Designing a minibinder for a MazG-like nucleotide pyrophosphohydrolase

The target is a MazG-like nucleotide pyrophosphohydrolase: MTDLIAHLTRQGAFGRATFGPGPRTEGVLKHIESEIEEVRRAAAENDLDELVKEWTDIAILGLDGLIRAVRAREESANAEKLARADRMKQDRGFFSFSHYCREYGARPYITHDEVARIAVENIVGKQAKNEMRDWPDWRGKSEDQPIEHDRSQGVQ

The starting binder is: MEKISLIEALEKALELAKKGAIPGDEEIESLMERASDKGNPAYPPSESSIIFAKIMLNYAKEKKMSKEEFIELIEELIKIFKENA

Structure prediction before any mutation:
Amino acid sequence: MTDLIAHLTRQGAFGRATFGPGPRTEGVLKHIESEIEEVRRAAAENDLDELVKEWTDIAILGLDGLIRAVRAREESANAEKLARADRMKQDRGFFSFSHYCREYGARPYITHDEVARIAVENIVGKQAKNEMRDWPDWRGKSEDQPIEHDRSQGVQ
Amino acid sequence: MEKISLIEALEKALELAKKGAIPGDEEIESLMERASDKGNPAYPPSESSIIFAKIMLNYAKEKKMSKEEFIELIEELIKIFKENA
């Protein structure tokens, strides 16, 4: 595997073929909940090999959930564009449906590669946004508690 | 009702069109209602493909495409979706 986009393209195709299409949000969440307990067990036992394994499982599940959510959003948006292009074709009739699809950015399909690219853009963009947030000094905080950013500055 | 892939539905629709089924044929419309991303997920990977194909087939019906035009449309849809599976 040479880059993250290519990896997530393969993961998305595998997940769709193996576990079926759709967001599968509750199923993925239930699986993550199971893995959370495995992480806690590995940490309590100071089993670092198992800790890496169980965190890897959660990371894969989080990426599966993200890939599925991106596809659902993009498919929904594209369905609206297709409907708009179809309505305009029916109303005006001057050009082909393909012309109106190009005009509204409607596409006949959304590939695994496109979904993966958008998923990576979301990961990178979220990290960049977090880097711009106002975070409290962690040195005065328990390591067992999440650190939360200051929302008063408008950065969500 | 048994679901089939979009490609399978289109290939069966092509066979019917070659045998003389016209745009709007009830058997072809039934095939398209059975088309699902749960039929054979290897082809195509996108729910939009079913929507796009249904719109194009409805257009063929509205324009009363000739047999040759209808066959060409279905062949083009199959080509597009196979190339991007």

Nothing here has been measured in a lab; all structures and effects on binding are computed predictions.

Q: Does the mutant with S5->T, S49->G, I55->A and K63->N bind more tightly than the starting binder?

A: No, it is predicted to bind far less tightly, with no reliable bound structure. In the starting binder, I55 rests against target L82, D86 and F97, and S49 hydrogen-bonds to the backbone of target P108; the other two positions make no lasting contact. Alanine probably leaves a largely hydrophobic patch underfilled, while glycine may loosen the helix.

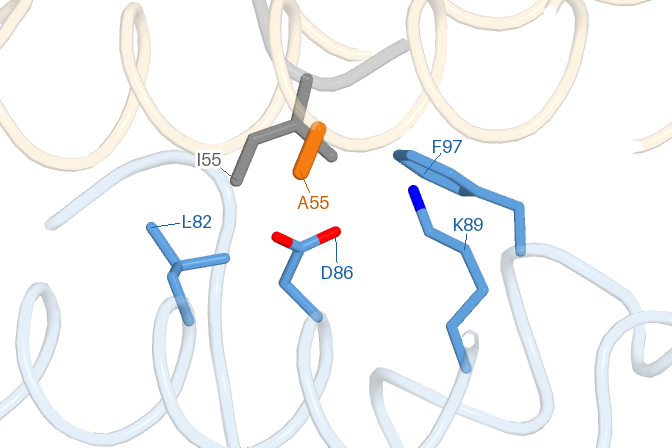
Binder I55->A beside target L82, D86, K89 and F97, with the old side chain gray, the new one orange and target residues blue. Only one of the repeated predictions is pictured each time, with dashes for its possible hydrogen bonds; only those that persist from model to model count as bonds in the text.

Q: True or false: relative to the starting binder, M32->I, P41->M, E83->K and N84->T would favor binding.

A: True, by prediction, and all four changes are carried forward. Binder T84 still leans on target Y109, though without asparagine's hydrogen bond, and binder K83 grazes the same tyrosine. Position 41 loses its contact with target A17, and position 32 stays out of the interface. Target R16 trades a salt bridge with binder D37 for a hydrogen bond to the backbone of binder P44. With further contacts lost elsewhere, the interface does not clearly explain the gain.

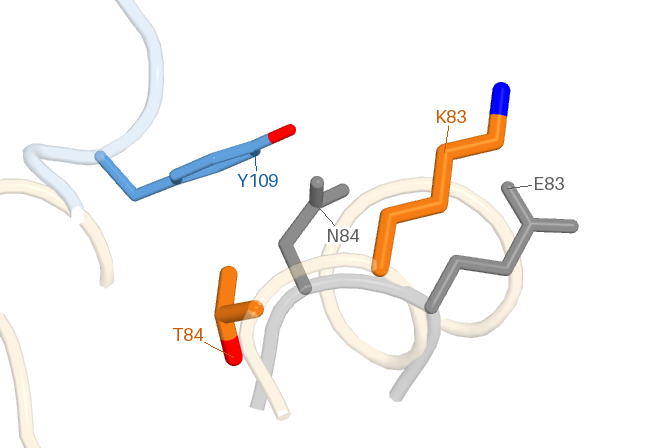
Binder N84->T and E83->K beside target Y109.

Q: What would you expect I51->R, I55->K, E62->Q and F81->H to do to binding?

A: Weaken it greatly, the prediction says, compared with the best design so far. No dependable pose emerges. Binder I51 normally covers target A79 and L82, next to binder I55, and charged side chains probably suit this greasy surface poorly. Binder F81, on target P108, also becomes more polar, while binder E62 has only a glancing contact to lose.

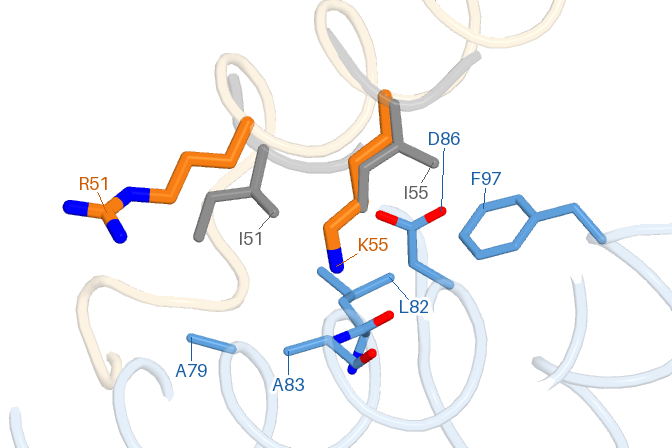
Binder I55->K and I51->R, overlaid on the earlier pose, near target A79, L82, D86 and F97.

Q: After S46->W, E47->Y, M56->I and T84->I, does the binder attach better than before?

A: No, it is predicted to attach much less well, and its placement is uncertain. Binder S46, in a loop, hydrogen-bonds to target E75 and the backbone of target I110, while binder E47 forms a salt bridge with target R16. Tryptophan is probably too bulky here, and tyrosine lacks the charge. The new isoleucines, at positions facing target F97 and Y109, cannot be judged separately.

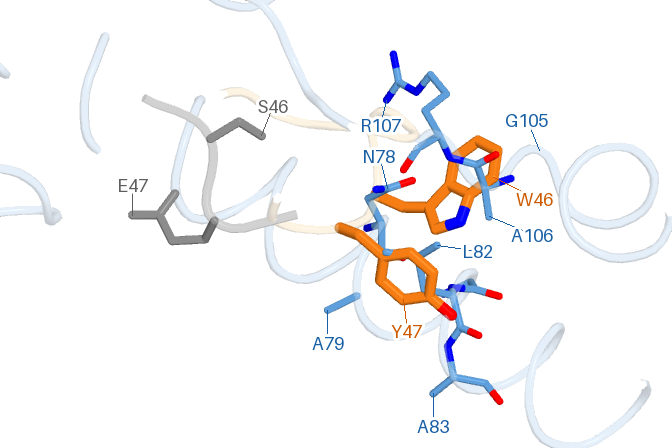
Binder S46->W and E47->Y, overlaid on the earlier pose, with target N78, A79, L82 and R107.

Q: Does the mutant with E47->A, I51->L, F52->Y and N58->L bind more tightly than the best design so far?

A: No, far less tightly in the prediction, which settles on no clear pose. Alanine cannot keep the salt bridge to target R16. Binder F52 nestles against target F97 and P108, where an added hydroxyl may be costly to bury, and leucine reshapes the side chain facing target A79 and L82. Binder N58 has no regular partner on the target.

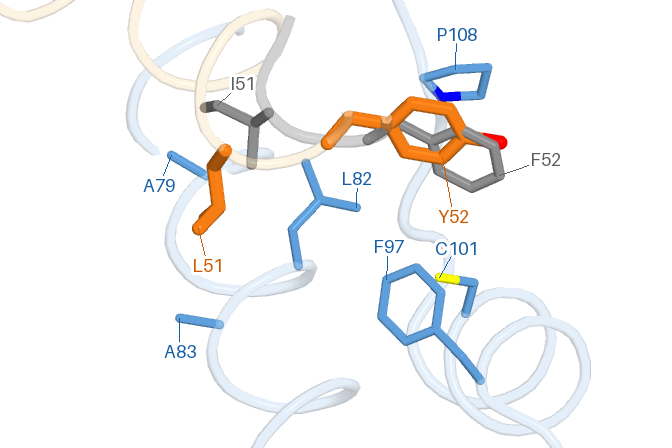
Binder F52->Y and I51->L near target A79, L82, F97 and P108.

Q: True or false: S48->V, F52->Y, E62->S and F81->L would favor binding.

A: False; they are predicted to disfavor it strongly, leaving no trustworthy complex. Binder S48 hydrogen-bonds to target E75 and N78, which valine's side chain cannot do. That loss is a plausible cause, though the binder's F52 and F81, both resting on target P108, change too.

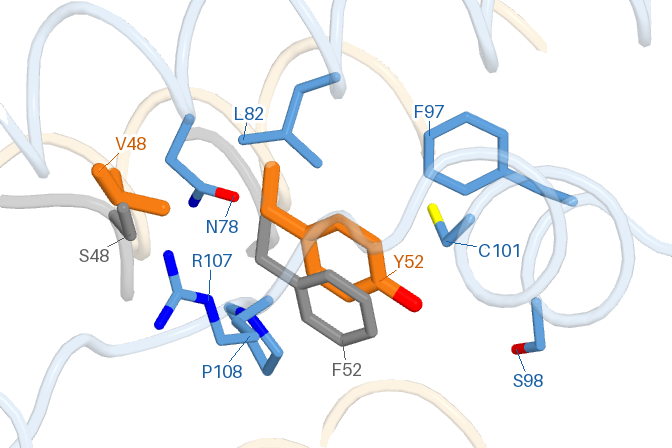
Binder S48->V and F52->Y near target N78, L82, F97 and P108.

Q: What should P44->E, S46->H, E47->H and S48->N do to binding strength, if anything?

A: The expected effect is a large weakening. Binder H46 only brushes target R16, giving up serine's bonds to target E75 and I110. Binder H47 loses the salt bridge, and binder E44 touches target P21 instead of bonding to R16. Binder N48 still hydrogen-bonds to target N78 and the E75 backbone, but that apparently cannot make up for the rest of the polar network.

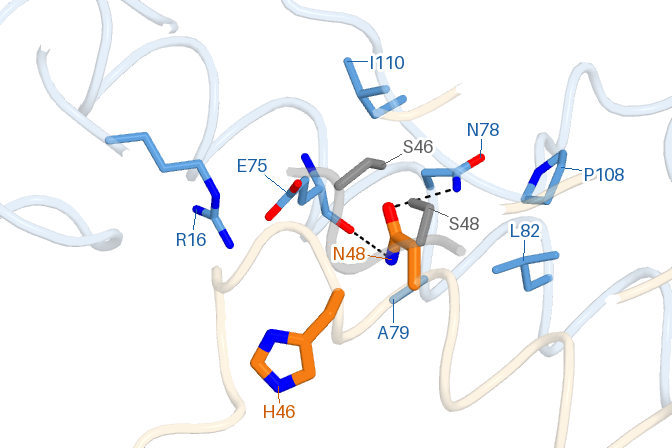
Binder S48->N and S46->H among target R16, E75, N78 and I110.

Q: With S5->T, E47->P, S49->G and I55->A, does the binder attach better?

A: No, its computed attachment is much poorer, with no well-defined position. Three of these changes appear in the first mutant. The added proline removes both the charge that pairs with target R16 and the backbone NH that probably bonds to target E75.

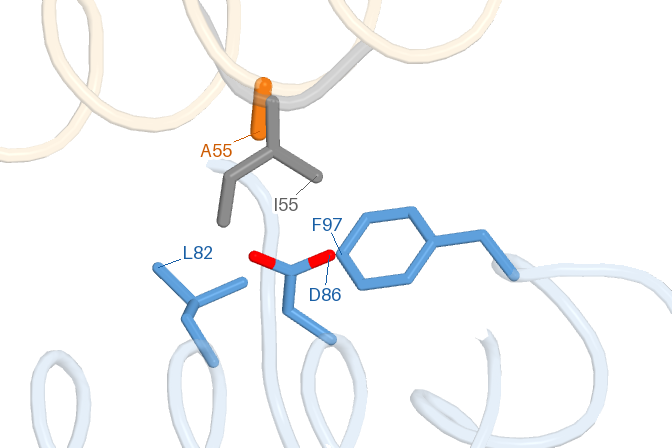
Binder I55->A, overlaid on the earlier pose, facing target L82, D86 and F97.

Q: Does the mutant with S46->Q, E47->A, K67->L and K83->E hold the target more tightly than the best design so far?

A: No, its predicted hold is far looser, and no convincing pose is found. Binder K67 and K83 have little or no contact with the target, so suspicion falls on positions 46 and 47. Glutamine can hydrogen-bond but may be too long for serine's place between target E75 and I110, and alanine offers target R16 no charge.

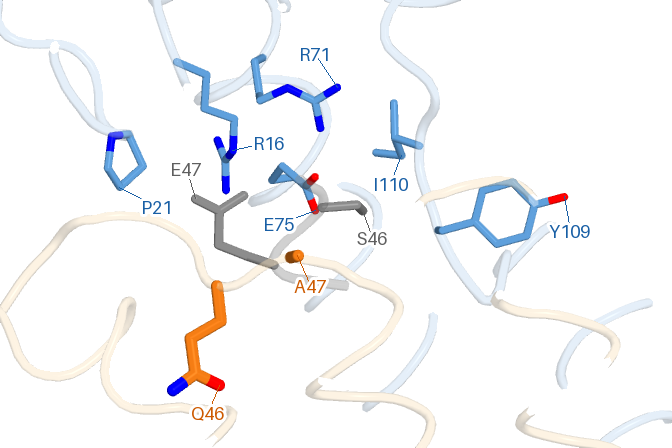
Binder S46->Q and E47->A, overlaid on the earlier pose, near target R16, E75, Y109 and I110.

Q: True or false: S48->H, I51->M, F52->Y and M56->F would favor binding.

A: False; modelled binding is much worse, and the arrangement is unresolved. All four positions line the binder's main contact helix, from S48 at target E75 and N78 to M56 at target F97. Each new side chain is longer or bulkier, so crowding is a reasonable guess.

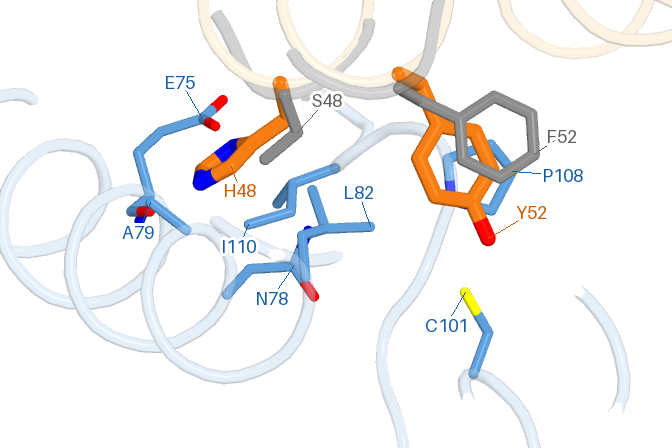
Binder S48->H and F52->Y, overlaid on the earlier pose, near target E75, N78, C101 and P108.

Q: How would you expect Y43->E, P44->D, S46->G and I51->R to affect binding?

A: They are predicted to weaken it sharply, and the binder cannot be reliably placed. Glycine has no hydroxyl for target E75, and arginine brings charge to the nonpolar target A79 and L82. The binder also loses the Y43 ring that lies on target P21. Binder P44 bonds to target R16 through its backbone, so that change is harder to read.

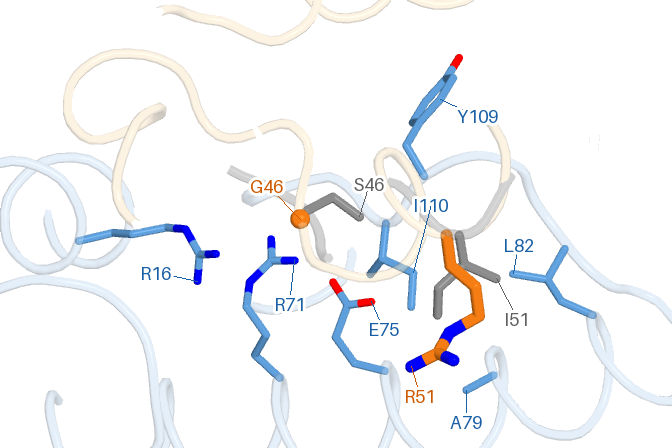
Binder S46->G and I51->R near target E75, A79, L82 and I110.

Q: After P45->V, E47->I, I51->L and F52->R, does the binder attach better than before?

A: No, predicted attachment is far worse, without a credible pose. The backbone of binder P45 hydrogen-bonds to target R16 and R71, and proline's rigidity may help position it. Isoleucine cannot form the salt bridge, and arginine seems a poor match for the hydrophobic rings of target F97 and P108.

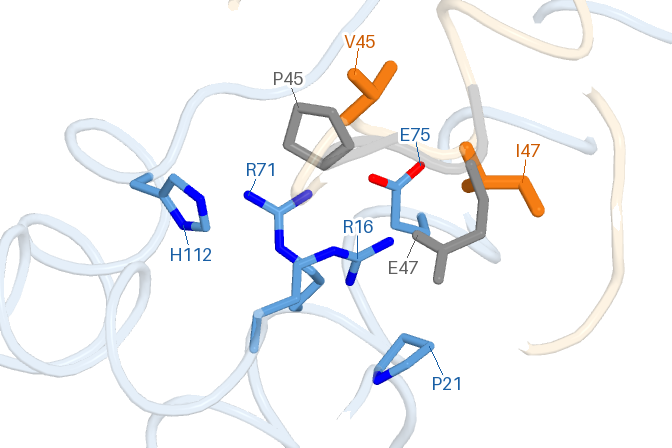
Binder P45->V and E47->I, overlaid on the earlier pose, near target R16, R71, E75 and H112.

Q: Does the mutant with E47->P, S49->G, I55->A and N58->E bind more tightly than the best design so far?

A: No, it is computed to bind far less tightly, and its contacts cannot be trusted. The first three changes fare badly with either S5->T or N58->E, both at positions without lasting contact. That points to the shared trio, which probably disturbs contacts with target R16, E75, P108 and F97, without singling out one member.

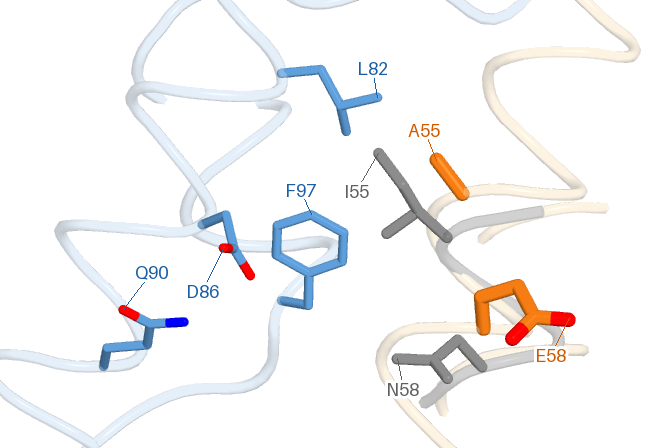
Binder I55->A and N58->E near target L82, D86, Q90 and F97.

Q: True or false: P45->K, S49->D, F52->L and I55->L would favor binding.

A: False; the prediction strongly disfavors them and gives no firm pose. Lysine may be repelled by target R16 and R71, and aspartate may sit badly beside the backbone carbonyl of target P108. The leucines remain hydrophobic but may fit less snugly around target F97.

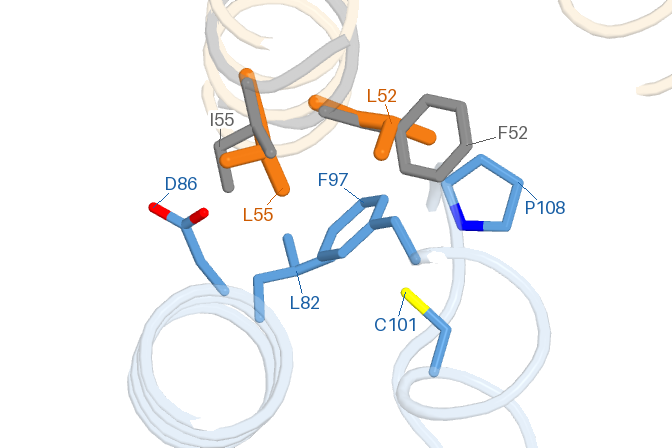
Binder F52->L and I55->L, overlaid on the earlier pose, near target L82, D86, F97 and P108.

Q: What would you expect I22->K, P44->Q, M56->I and L73->E to do to binding strength?

A: Strengthen it, according to the prediction, so all four are kept. Binder Q44 retains the backbone bond to target R16, and binder I56 still sits on target F97. New hydrogen bonds link the backbone of binder M41 to target R16, and binder S49 to the backbone of target P108. Binder K22 and E73 make no lasting contact. No single change can take the credit, but M56->I now seems an unlikely cause of the fourth mutant's decline.

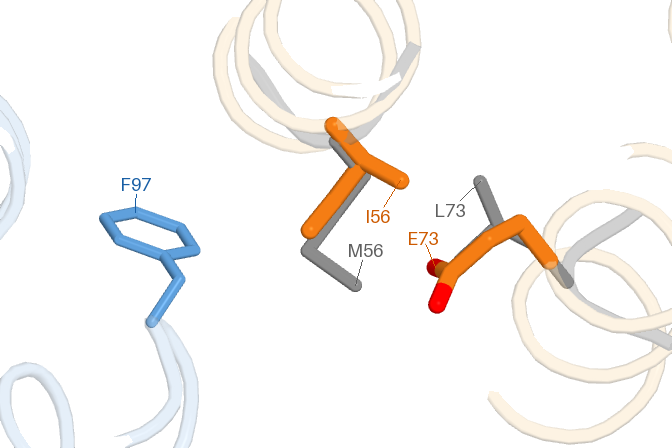
Binder M56->I and L73->E, shown with target F97.

This last mutant is the best overall and is predicted to bind far better than the start. It carries I22->K, M32->I, P41->M, P44->Q, M56->I, L73->E, E83->K and N84->T: MEKISLIEALEKALELAKKGAKPGDEEIESLIERASDKGNMAYQPSESSIIFAKIILNYAKEKKMSKEEFIEEIEELIKIFKKTA

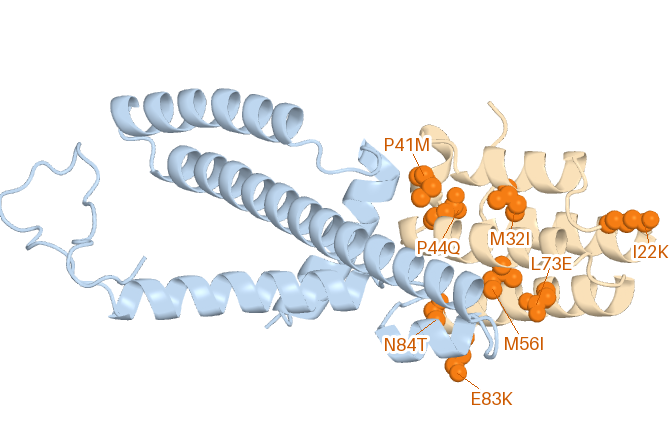
The final complex, with the target pale blue, the binder pale orange and side chains that differ from the start as orange spheres.

The predictions favor a binder with a compact polar anchor where its loop enters the main contact helix. That means P45 presenting its backbone to target R71, small hydroxyl-bearing serines at 46 and 48 for target E75, a glutamate at 47 for target R16, and a serine at 49 for the backbone of target P108.

Beyond the anchor, they favor a hydrophobic face of binder I51, F52, I55 and I56 across target A79, L82, F97 and P108. Binder Y59 adds hydrogen bonding to target D86, while binder I80, F81 and T84 cover target P108 and Y109.

The changes to avoid appear to be added bulk or lost hydroxyls at the serines, loss of the charge at 47, and charged, smaller or reshaped side chains at 51, 52 and 55. Because changes always come in groups, these rules are inferences. Still, every mutant that alters this core is predicted to bind far worse, and both predicted gains come from changes around its edge and away from the interface.